Q: What chemical problem does this site on YukD, from Eubacteriales, pose for a nanobody?

A: It mixes hydrophobic side chains on strands with loops carrying both acidic and basic groups. A binder has to cover the greasy surface while accommodating the polar atoms around it. All structures and binding outcomes here are computational estimates, and none has been measured.

Q: The target sequence is: MEKILAEISVPAIGKSYDVFLPKSITVAQAIRMLNQVFEGLNTEYFKDASEMFLCDKDNGVIYNPEEQIWETRITNGSKLLLI

The starting nanobody is: QVQLVESGGGLVQAGGSLRLSCAASGYTDGISFVGWYRQAPGKERELVAGIRVRSGSTYYADSVKGRFTISRDNAKNTVYLQMNSLKPEDTAVYYCAAHSTRPRPSEYWGQGTQVTVSS

Co-folded model of the target and the binder:
């Protein structure tokens, strides 16, 4: 399974993480995976993954939750926001 | 299905303030996130501030944190961007965008409003 390495900034907790994302999962699945990691830090903010978005940190493009990672412009070295 | 209309842009001196409005009409029930974006000539568009509709949680780009405030009036389906302590580098066309995940992922954009900050 191919993966890409992205930097995920999480403004709600003020930190960034290097994360491997499988290319064959959807953006929605990636958000759920990330939410599970962060839910213990701020339950109210992360309680509903369907309200969260993954977007490009530089241009603010919000990725379509139904697309698989390989279908997006996300690639190795991408800088992303989880908001 | 959703129409967005921005207003409140204009010319202002550095240090001044403007309040932008984004009025939404149409089938707005599925909107989950509203963002203000800006684009200066020759630059990439950037997300400046955003608000999650149900929770009210906000996001701000580092370049505007402490100076800009996003808010929403649920009764009017209107999102505001209060811009204080404006700088010449804030000069851009400002767009609001509404994002929905239900019934399917959708994205709606306004036509934009010009903000010009003179020194």
């Amino acid at each position: 399974m191919e993966k890409i390495l992205a930097e995920i900034s999480v403004p709600a907790i003020g930190k960034s993480y290097d994360v491997f994302l499988p290319k064959s999962i959807t953006v929605a699945q990636a958000i759920r995976m990330l939410n599970q990691v962060f839910e213990g830090l701020n339950t109210e903010y992360f309680k509903d993954a369907s309200e969260m978005f993954l977007c490009d940190k530089d241009n603010g493009v919000i990725y379509n939750p139904e697309e698989q990672i390989w279908e997006t412009r996300i690639t190795n070295g991408s800088k992303l926001l989880l908001i | 299905q959703v129409q967005l209309v921005e207003s409140g842009g204009g010319l202002v001196q550095a240090g001044g303030s403007l309040r932008l409005s984004c009025a939404a009409s149409g089938y707005t029930d599925g909107i989950s996130f509203v963002g203000w974006y800006r684009q200066a000539p020759g630059k990439e568009r950037e997300l400046v501030a955003g608000i999650r509709v149900r929770s009210g949680s906000t996001y701000y780009a580092d370049s505007v944190k402490g100076r800009f405030t996003i808010s929403r009036d649920n009764a009017k389906n209107t999102v505001y961007l209060q811009m204080n302590s404006l700088k010449p580098e804030d000069t851009a066309v400002y767009y609001c965008a509404a994002h929905s995940t239900r019934p399917r992922p959708s994205e709606y954009w306004g036509q934009g409003t010009q903000v010009t900050v003179s020194s």

How do the steps work?

A: Each mutates the template, the best binder so far, and is compared with it. Numbering is sequential along each chain, with no antibody scheme applied.

Q: Does the p.Tyr59Lys variant hold onto the target as well as the template?

A: No, it is predicted to hold far less well. This CDR2 tyrosine rests against the target's Pro11, Leu81 and Ile83, and with lysine no reliable binding arrangement emerges. A flexible, charged chain probably covers that hydrophobic patch poorly.

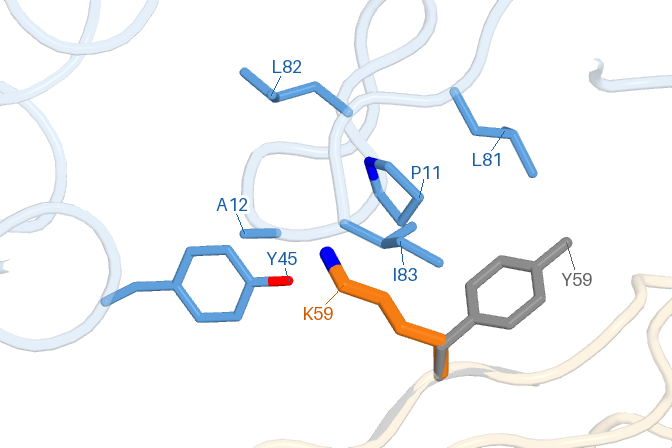
The p.Tyr59Lys variant is laid onto the template's pose near target Pro11, Leu81 and Ile83, with the old side chain gray, the new one orange and target residues blue. Throughout, dashed lines are the polar contacts of just the one model drawn; the discussion ignores those that don't recur across predictions.

Q: Does p.Arg54Leu make a better or a worse binder?

A: A worse one, by prediction. This CDR2 arginine forms a salt bridge with the target's Glu51, whereas leucine finds no lasting contact. Losing the charge pair with nothing to replace it is the likely cost.

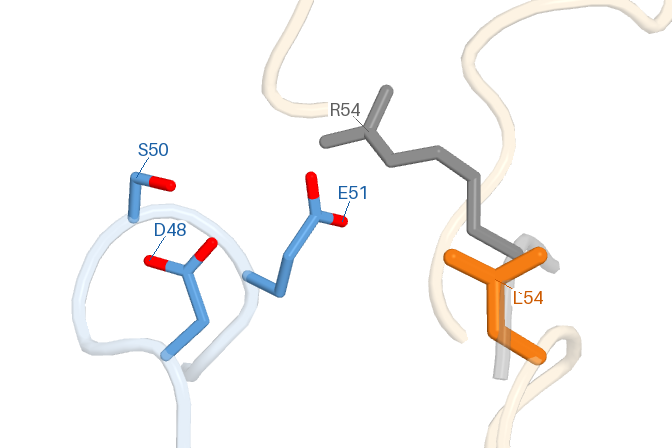
The p.Arg54Leu site is shown with target Asp48, Ser50 and Glu51.

Q: Is p.Phe33Asn an upgrade over the template?

A: No, it is a large predicted downgrade. The CDR1 phenylalanine nestles among the target's Phe53, Ile62 and Ile83. Asparagine leaves the complex uncertain, presumably because a small polar amide cannot fill the ring's place in that nonpolar cluster.

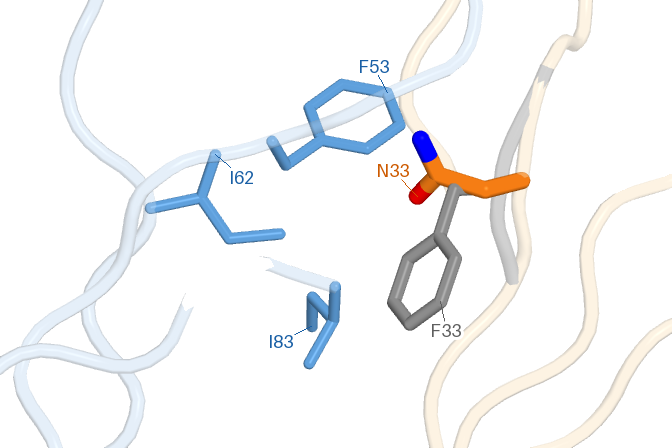
The p.Phe33Asn variant is laid onto the template's pose beside target Phe53, Ile62 and Ile83.

Q: Does the binder keep its hold with p.Thr101Asp?

A: No, the predicted hold is much weaker. This CDR3 threonine lies against the target's Phe53, and the variant has no convincing placement. A carboxylate is costly to strip of water, and an aromatic face probably offers little in return.

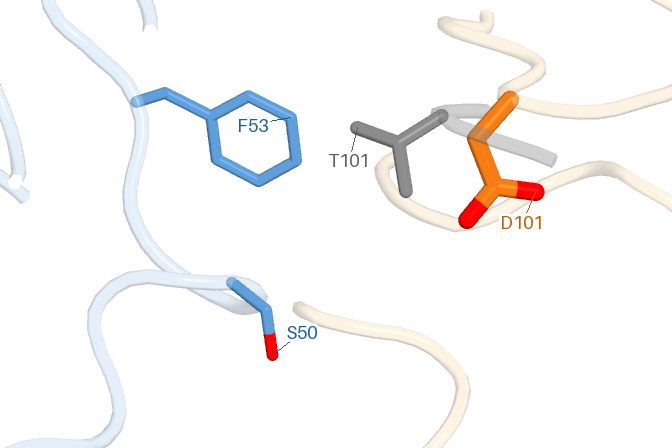
The p.Thr101Asp site appears with target Ser50 and Phe53.

Q: Do p.His99Tyr and p.Thr101Ile together make a better or a worse binder?

A: A far worse one, as modelled. In CDR3, His99 touches the target's Phe53 and Ile62, while Thr101 also meets that phenylalanine. The variant cannot be docked with confidence. Extra bulk may crowd this spot, but neither mutation can be blamed individually.

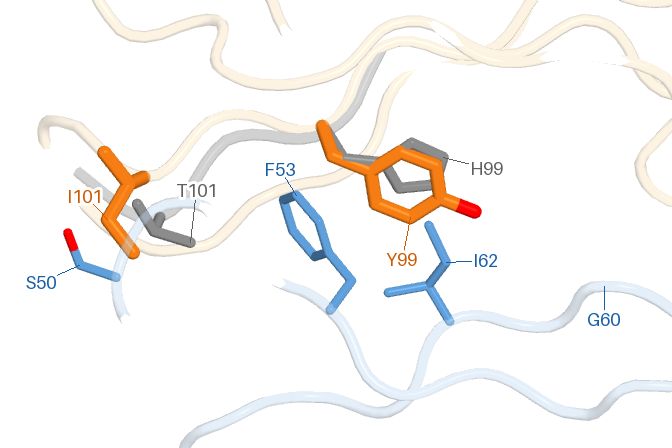
The p.His99Tyr and p.Thr101Ile variant is laid onto the template's pose near target Phe53 and Ile62.

Q: Is p.Ser57Tyr an upgrade?

A: Yes, it is a predicted upgrade and joins the template. The CDR2 serine touches only the target's Tyr45. Tyrosine keeps that contact and also reaches the target's Glu44, so the ring probably helps by covering more surface.

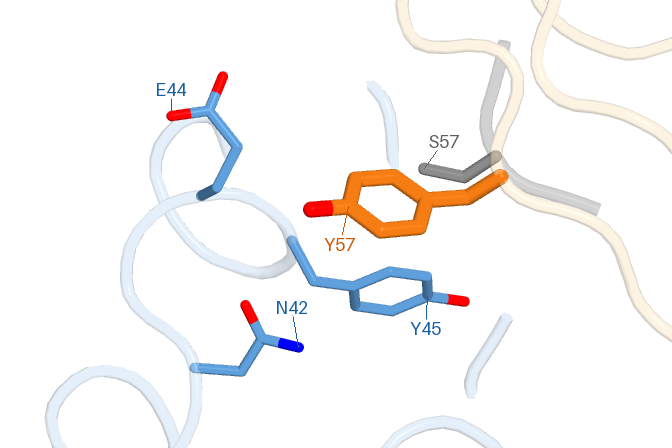
The p.Ser57Tyr site is drawn with target Asn42, Glu44 and Tyr45.

Q: Does a variant with p.Ser32Thr, p.His99Ile, p.Thr101Ile and p.Ser106Gln hold on as well?

A: No, it is expected to hold far less well, and its placement is unresolved. In the template, Ser32 of CDR1 grazes the target's Glu51 and Phe53, and Ser106 of CDR3 has no persistent partner. His99 and Thr101 both meet the target's Phe53. Changing that pair again coincides with a large loss, though no single cause is isolated.

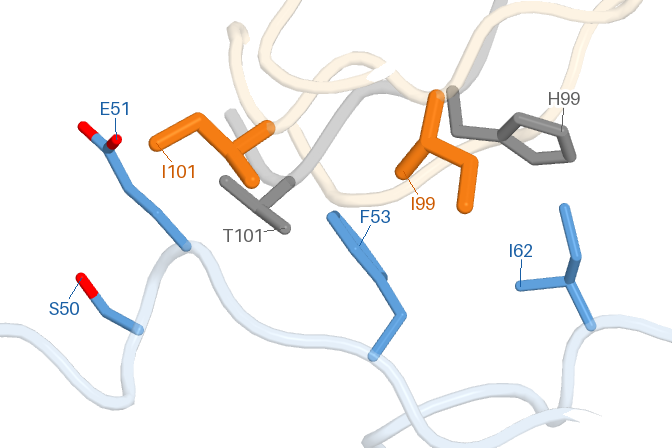
The p.His99Ile and p.Thr101Ile sites appear with target Glu51, Phe53 and Ile62.

Q: Is the binder better or worse with p.Ser32Thr, p.Tyr57Trp, p.Tyr59Gln and p.Pro105Gly?

A: Far worse, the prediction says, with no dependable pose. Besides altering the lightly engaged Ser32, this enlarges the ring beside the target's Tyr45, removes the ring over its Leu81 and Ile83, and takes a CDR3 proline off its Pro65 and Glu66. Losing Tyr59 is a plausible cause, given the lysine result, but glycine could also loosen CDR3.

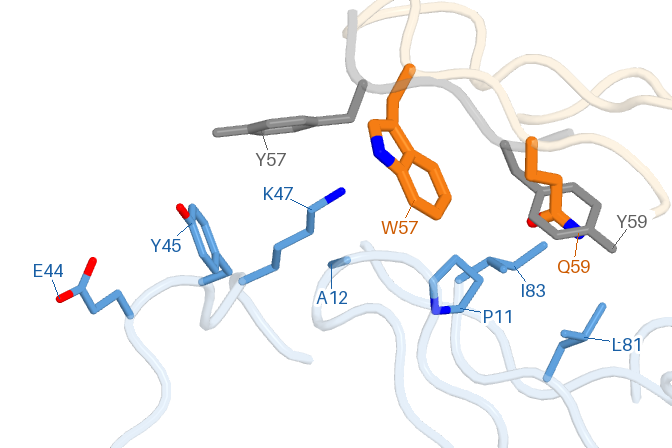
The p.Tyr57Trp and p.Tyr59Gln sites are shown with target Pro11, Tyr45, Leu81 and Ile83.

Q: Are p.Ile31Lys, p.Ser32Thr, p.Arg54Asp and p.Pro105Phe together an upgrade?

A: Yes, a computed upgrade, and all four enter the template. In CDR1, Lys31 forms a salt bridge with the target's Glu51 where isoleucine had no partner, perhaps making up for the bridge lost with Arg54. Neither Thr32 nor Asp54 keeps a stable contact. Phe105 spreads over the target's Ile62, Asn64 and Pro65.

The binder also shifts. Its framework Leu47 gains a backbone hydrogen bond with the target's Asp58, and its Arg52 leaves the target's Tyr45 and meets Phe53. The credit belongs to the whole set.

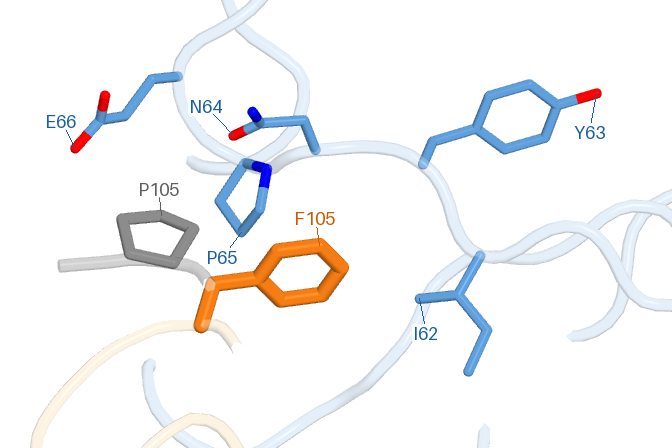
The p.Pro105Phe site is drawn with target Ile62, Asn64 and Pro65.

Q: Does the p.Arg52Gly variant hold on as well as this template?

A: No, it is predicted to hold less well. This CDR2 arginine hydrogen-bonds to the target's backbone at Glu51 and Ile83 and leans on its Phe53 and Ile83. Glycine keeps none of that, which probably explains the loss. The binder's Tyr57 also loses touch with the target's Pro11.

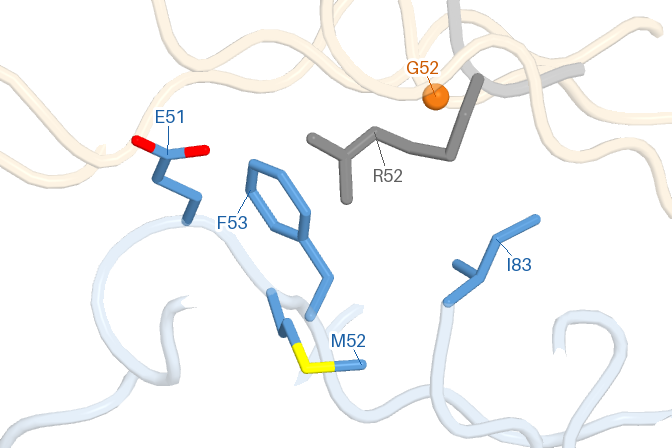
The p.Arg52Gly site appears with target Glu51, Phe53 and Ile83.

Q: Does p.Arg52Asn make a better or a worse binder?

A: A better one, as modelled, and it is carried forward. Asparagine preserves the backbone hydrogen bonds and nonpolar contacts, while the binder's Thr101 gains the target's Pro65. A compact, neutral amide may do the same job without confining a long, charged chain.

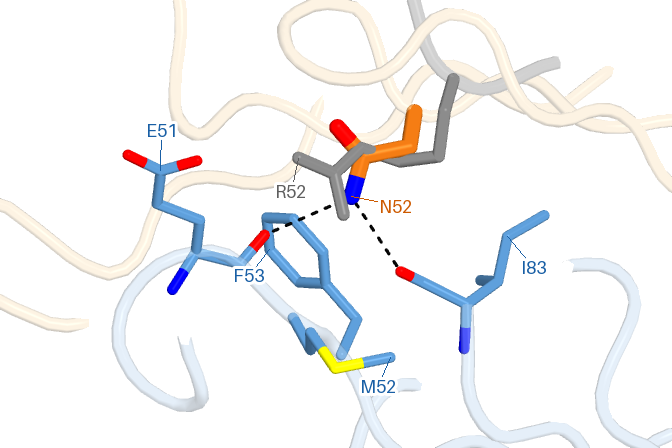
The p.Arg52Asn site is shown with target Glu51, Phe53 and Ile83.

Q: Is p.Val34Leu an upgrade?

A: No, it is a predicted sideways move, so valine stays. Neither side chain at this CDR1 position engages the target consistently.

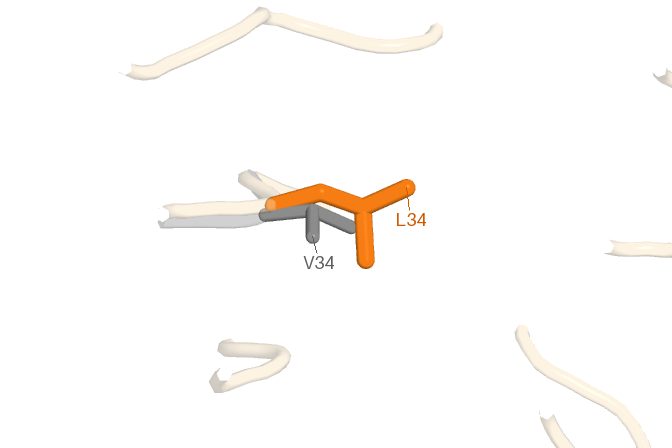
The p.Val34Leu site is shown with no target residue near enough to draw.

Q: Does the p.Lys31Met variant hold on as well?

A: Yes, about as well in the prediction, and the template keeps lysine. By now Lys31 touches the target's Glu51 without a salt bridge, which may be why it is replaceable. Methionine loses that contact. The binder's Thr32 gains the target's Phe53, while its Tyr57, Thr101 and Phe105 give up some contact.

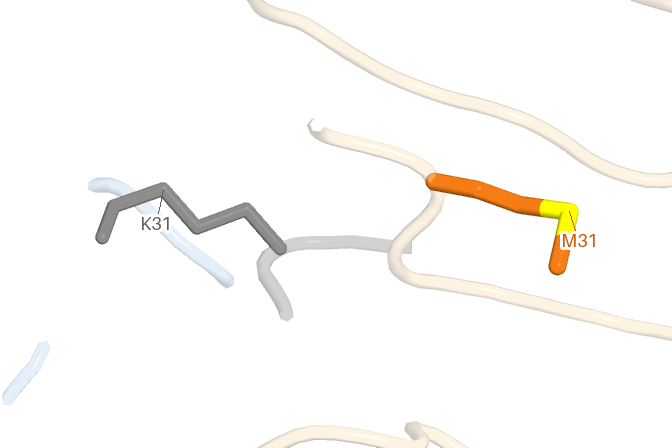
For p.Lys31Met, the old binder is laid onto the new pose, with no target residue near enough to draw.

Q: Do p.Asp54Thr and p.His99Ile make a better or a worse binder?

A: A better one by prediction, and both join the template. Asp54 sits close to the target's Glu51, like charge facing like, whereas neutral threonine rests against it. Ile99 keeps histidine's contact with the target's Ile62, although the binder's Tyr59 loses a hydrogen bond to the backbone of target Lys57. Less repulsion and a nonpolar match could each contribute.

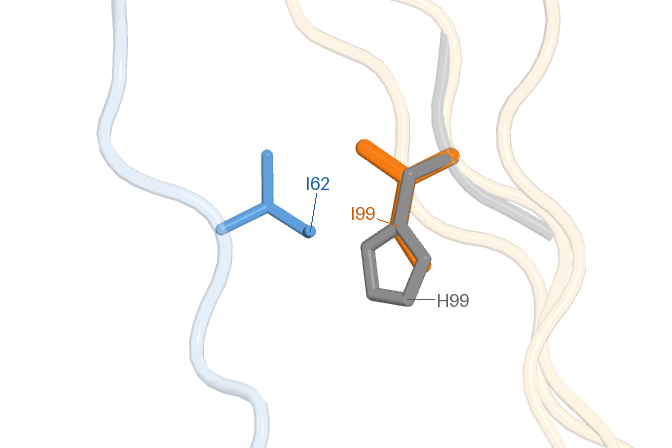
The p.His99Ile site is drawn with target Ile62.

Q: Is the combination of p.Asn52Leu, p.Tyr57Arg, p.Thr58Ser and p.Phe105Trp an upgrade?

A: No, it is a large computed downgrade. Leu52 still meets the target's Phe53, but its side chain cannot hydrogen-bond. Arg57 abandons tyrosine's contacts with the target's Pro11, Ala12 and Lys47 and bonds to the target's Glu51 backbone instead. Ser58 in CDR2 loses a faint contact, and the binder's Leu47 loses its backbone bond. Trp105 covers more target, including Phe53 and Tyr63, and the Lys31 salt bridge returns, but these gains apparently fail to compensate.

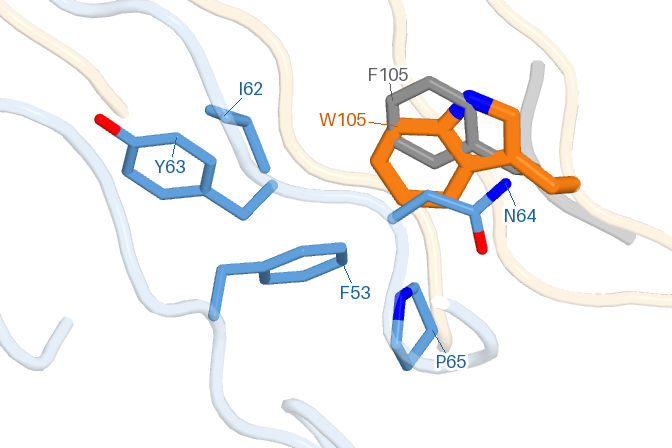
The p.Phe105Trp site appears with target Phe53, Ile62, Tyr63, Asn64 and Pro65.

Q: Does a variant with p.Asn52Met, p.Tyr57Leu, p.Ile99Met and p.Thr101Trp hold on as well?

A: No, it is predicted to hold far less well. Met52 keeps the nonpolar contacts but loses the hydrogen bonds. Leu57 retains the target's Ala12 and reaches Ile83, giving up Pro11 and Lys47. Met99 stays on the target's Ile62, and Trp101 extends to its Ala28, Ser50 and Met52 backbone. The binder's Leu47 again loses its backbone bond. The lost hydrogen bonds may outweigh the added surface, though the mutations cannot be separated.

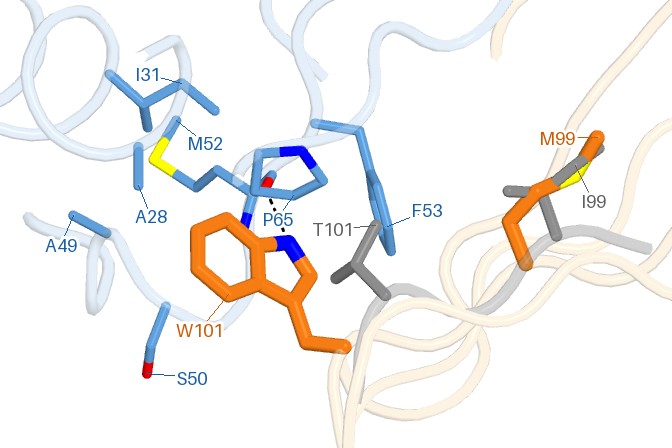
The p.Thr101Trp and p.Ile99Met sites are shown with target Ala28, Ser50, Met52, Phe53 and Pro65.

Q: Which design is best overall?

A: The current template, predicted to bind far better than the start, with a confidently modelled interface. It carries p.Ile31Lys, p.Ser32Thr, p.Arg52Asn, p.Arg54Thr, p.Ser57Tyr, p.His99Ile and p.Pro105Phe.

Its sequence is: QVQLVESGGGLVQAGGSLRLSCAASGYTDGKTFVGWYRQAPGKERELVAGINVTSGYTYYADSVKGRFTISRDNAKNTVYLQMNSLKPEDTAVYYCAAISTRPRFSEYWGQGTQVTVSS

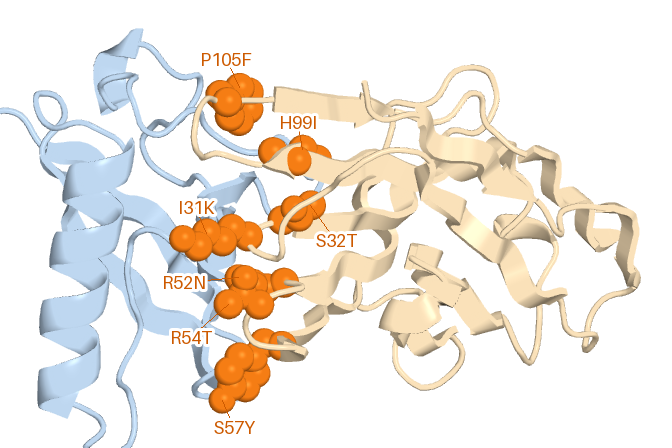
The whole final complex shows the target pale blue, the binder pale orange and side chains that differ from the start as orange spheres.

Q: What does this target want from a binder?

A: The predictions favor nonpolar cover for the target's Phe53, Ile62, Leu81 and Ile83, with aromatic rings at binder positions 33 and 59. They favor tyrosine at binder position 57 and a compact hydrogen-bond donor at 52, facing the target's backbone. The best design also has neutral Thr54 beside the target's Glu51, modestly sized Ile99 and Thr101, and Phe105 over the target's Ile62 and Asn64, while framework Tyr37 and Leu47 bond to the target's backbone at Gly60 and Asp58.

They disfavor polar or charged replacements for the binder's Phe33 and Tyr59, an acid at 101 and glycine at 52. Less certainly, since the evidence comes from combined mutations, they argue against enlarging Thr101 or trading backbone hydrogen bonds for hydrophobic bulk.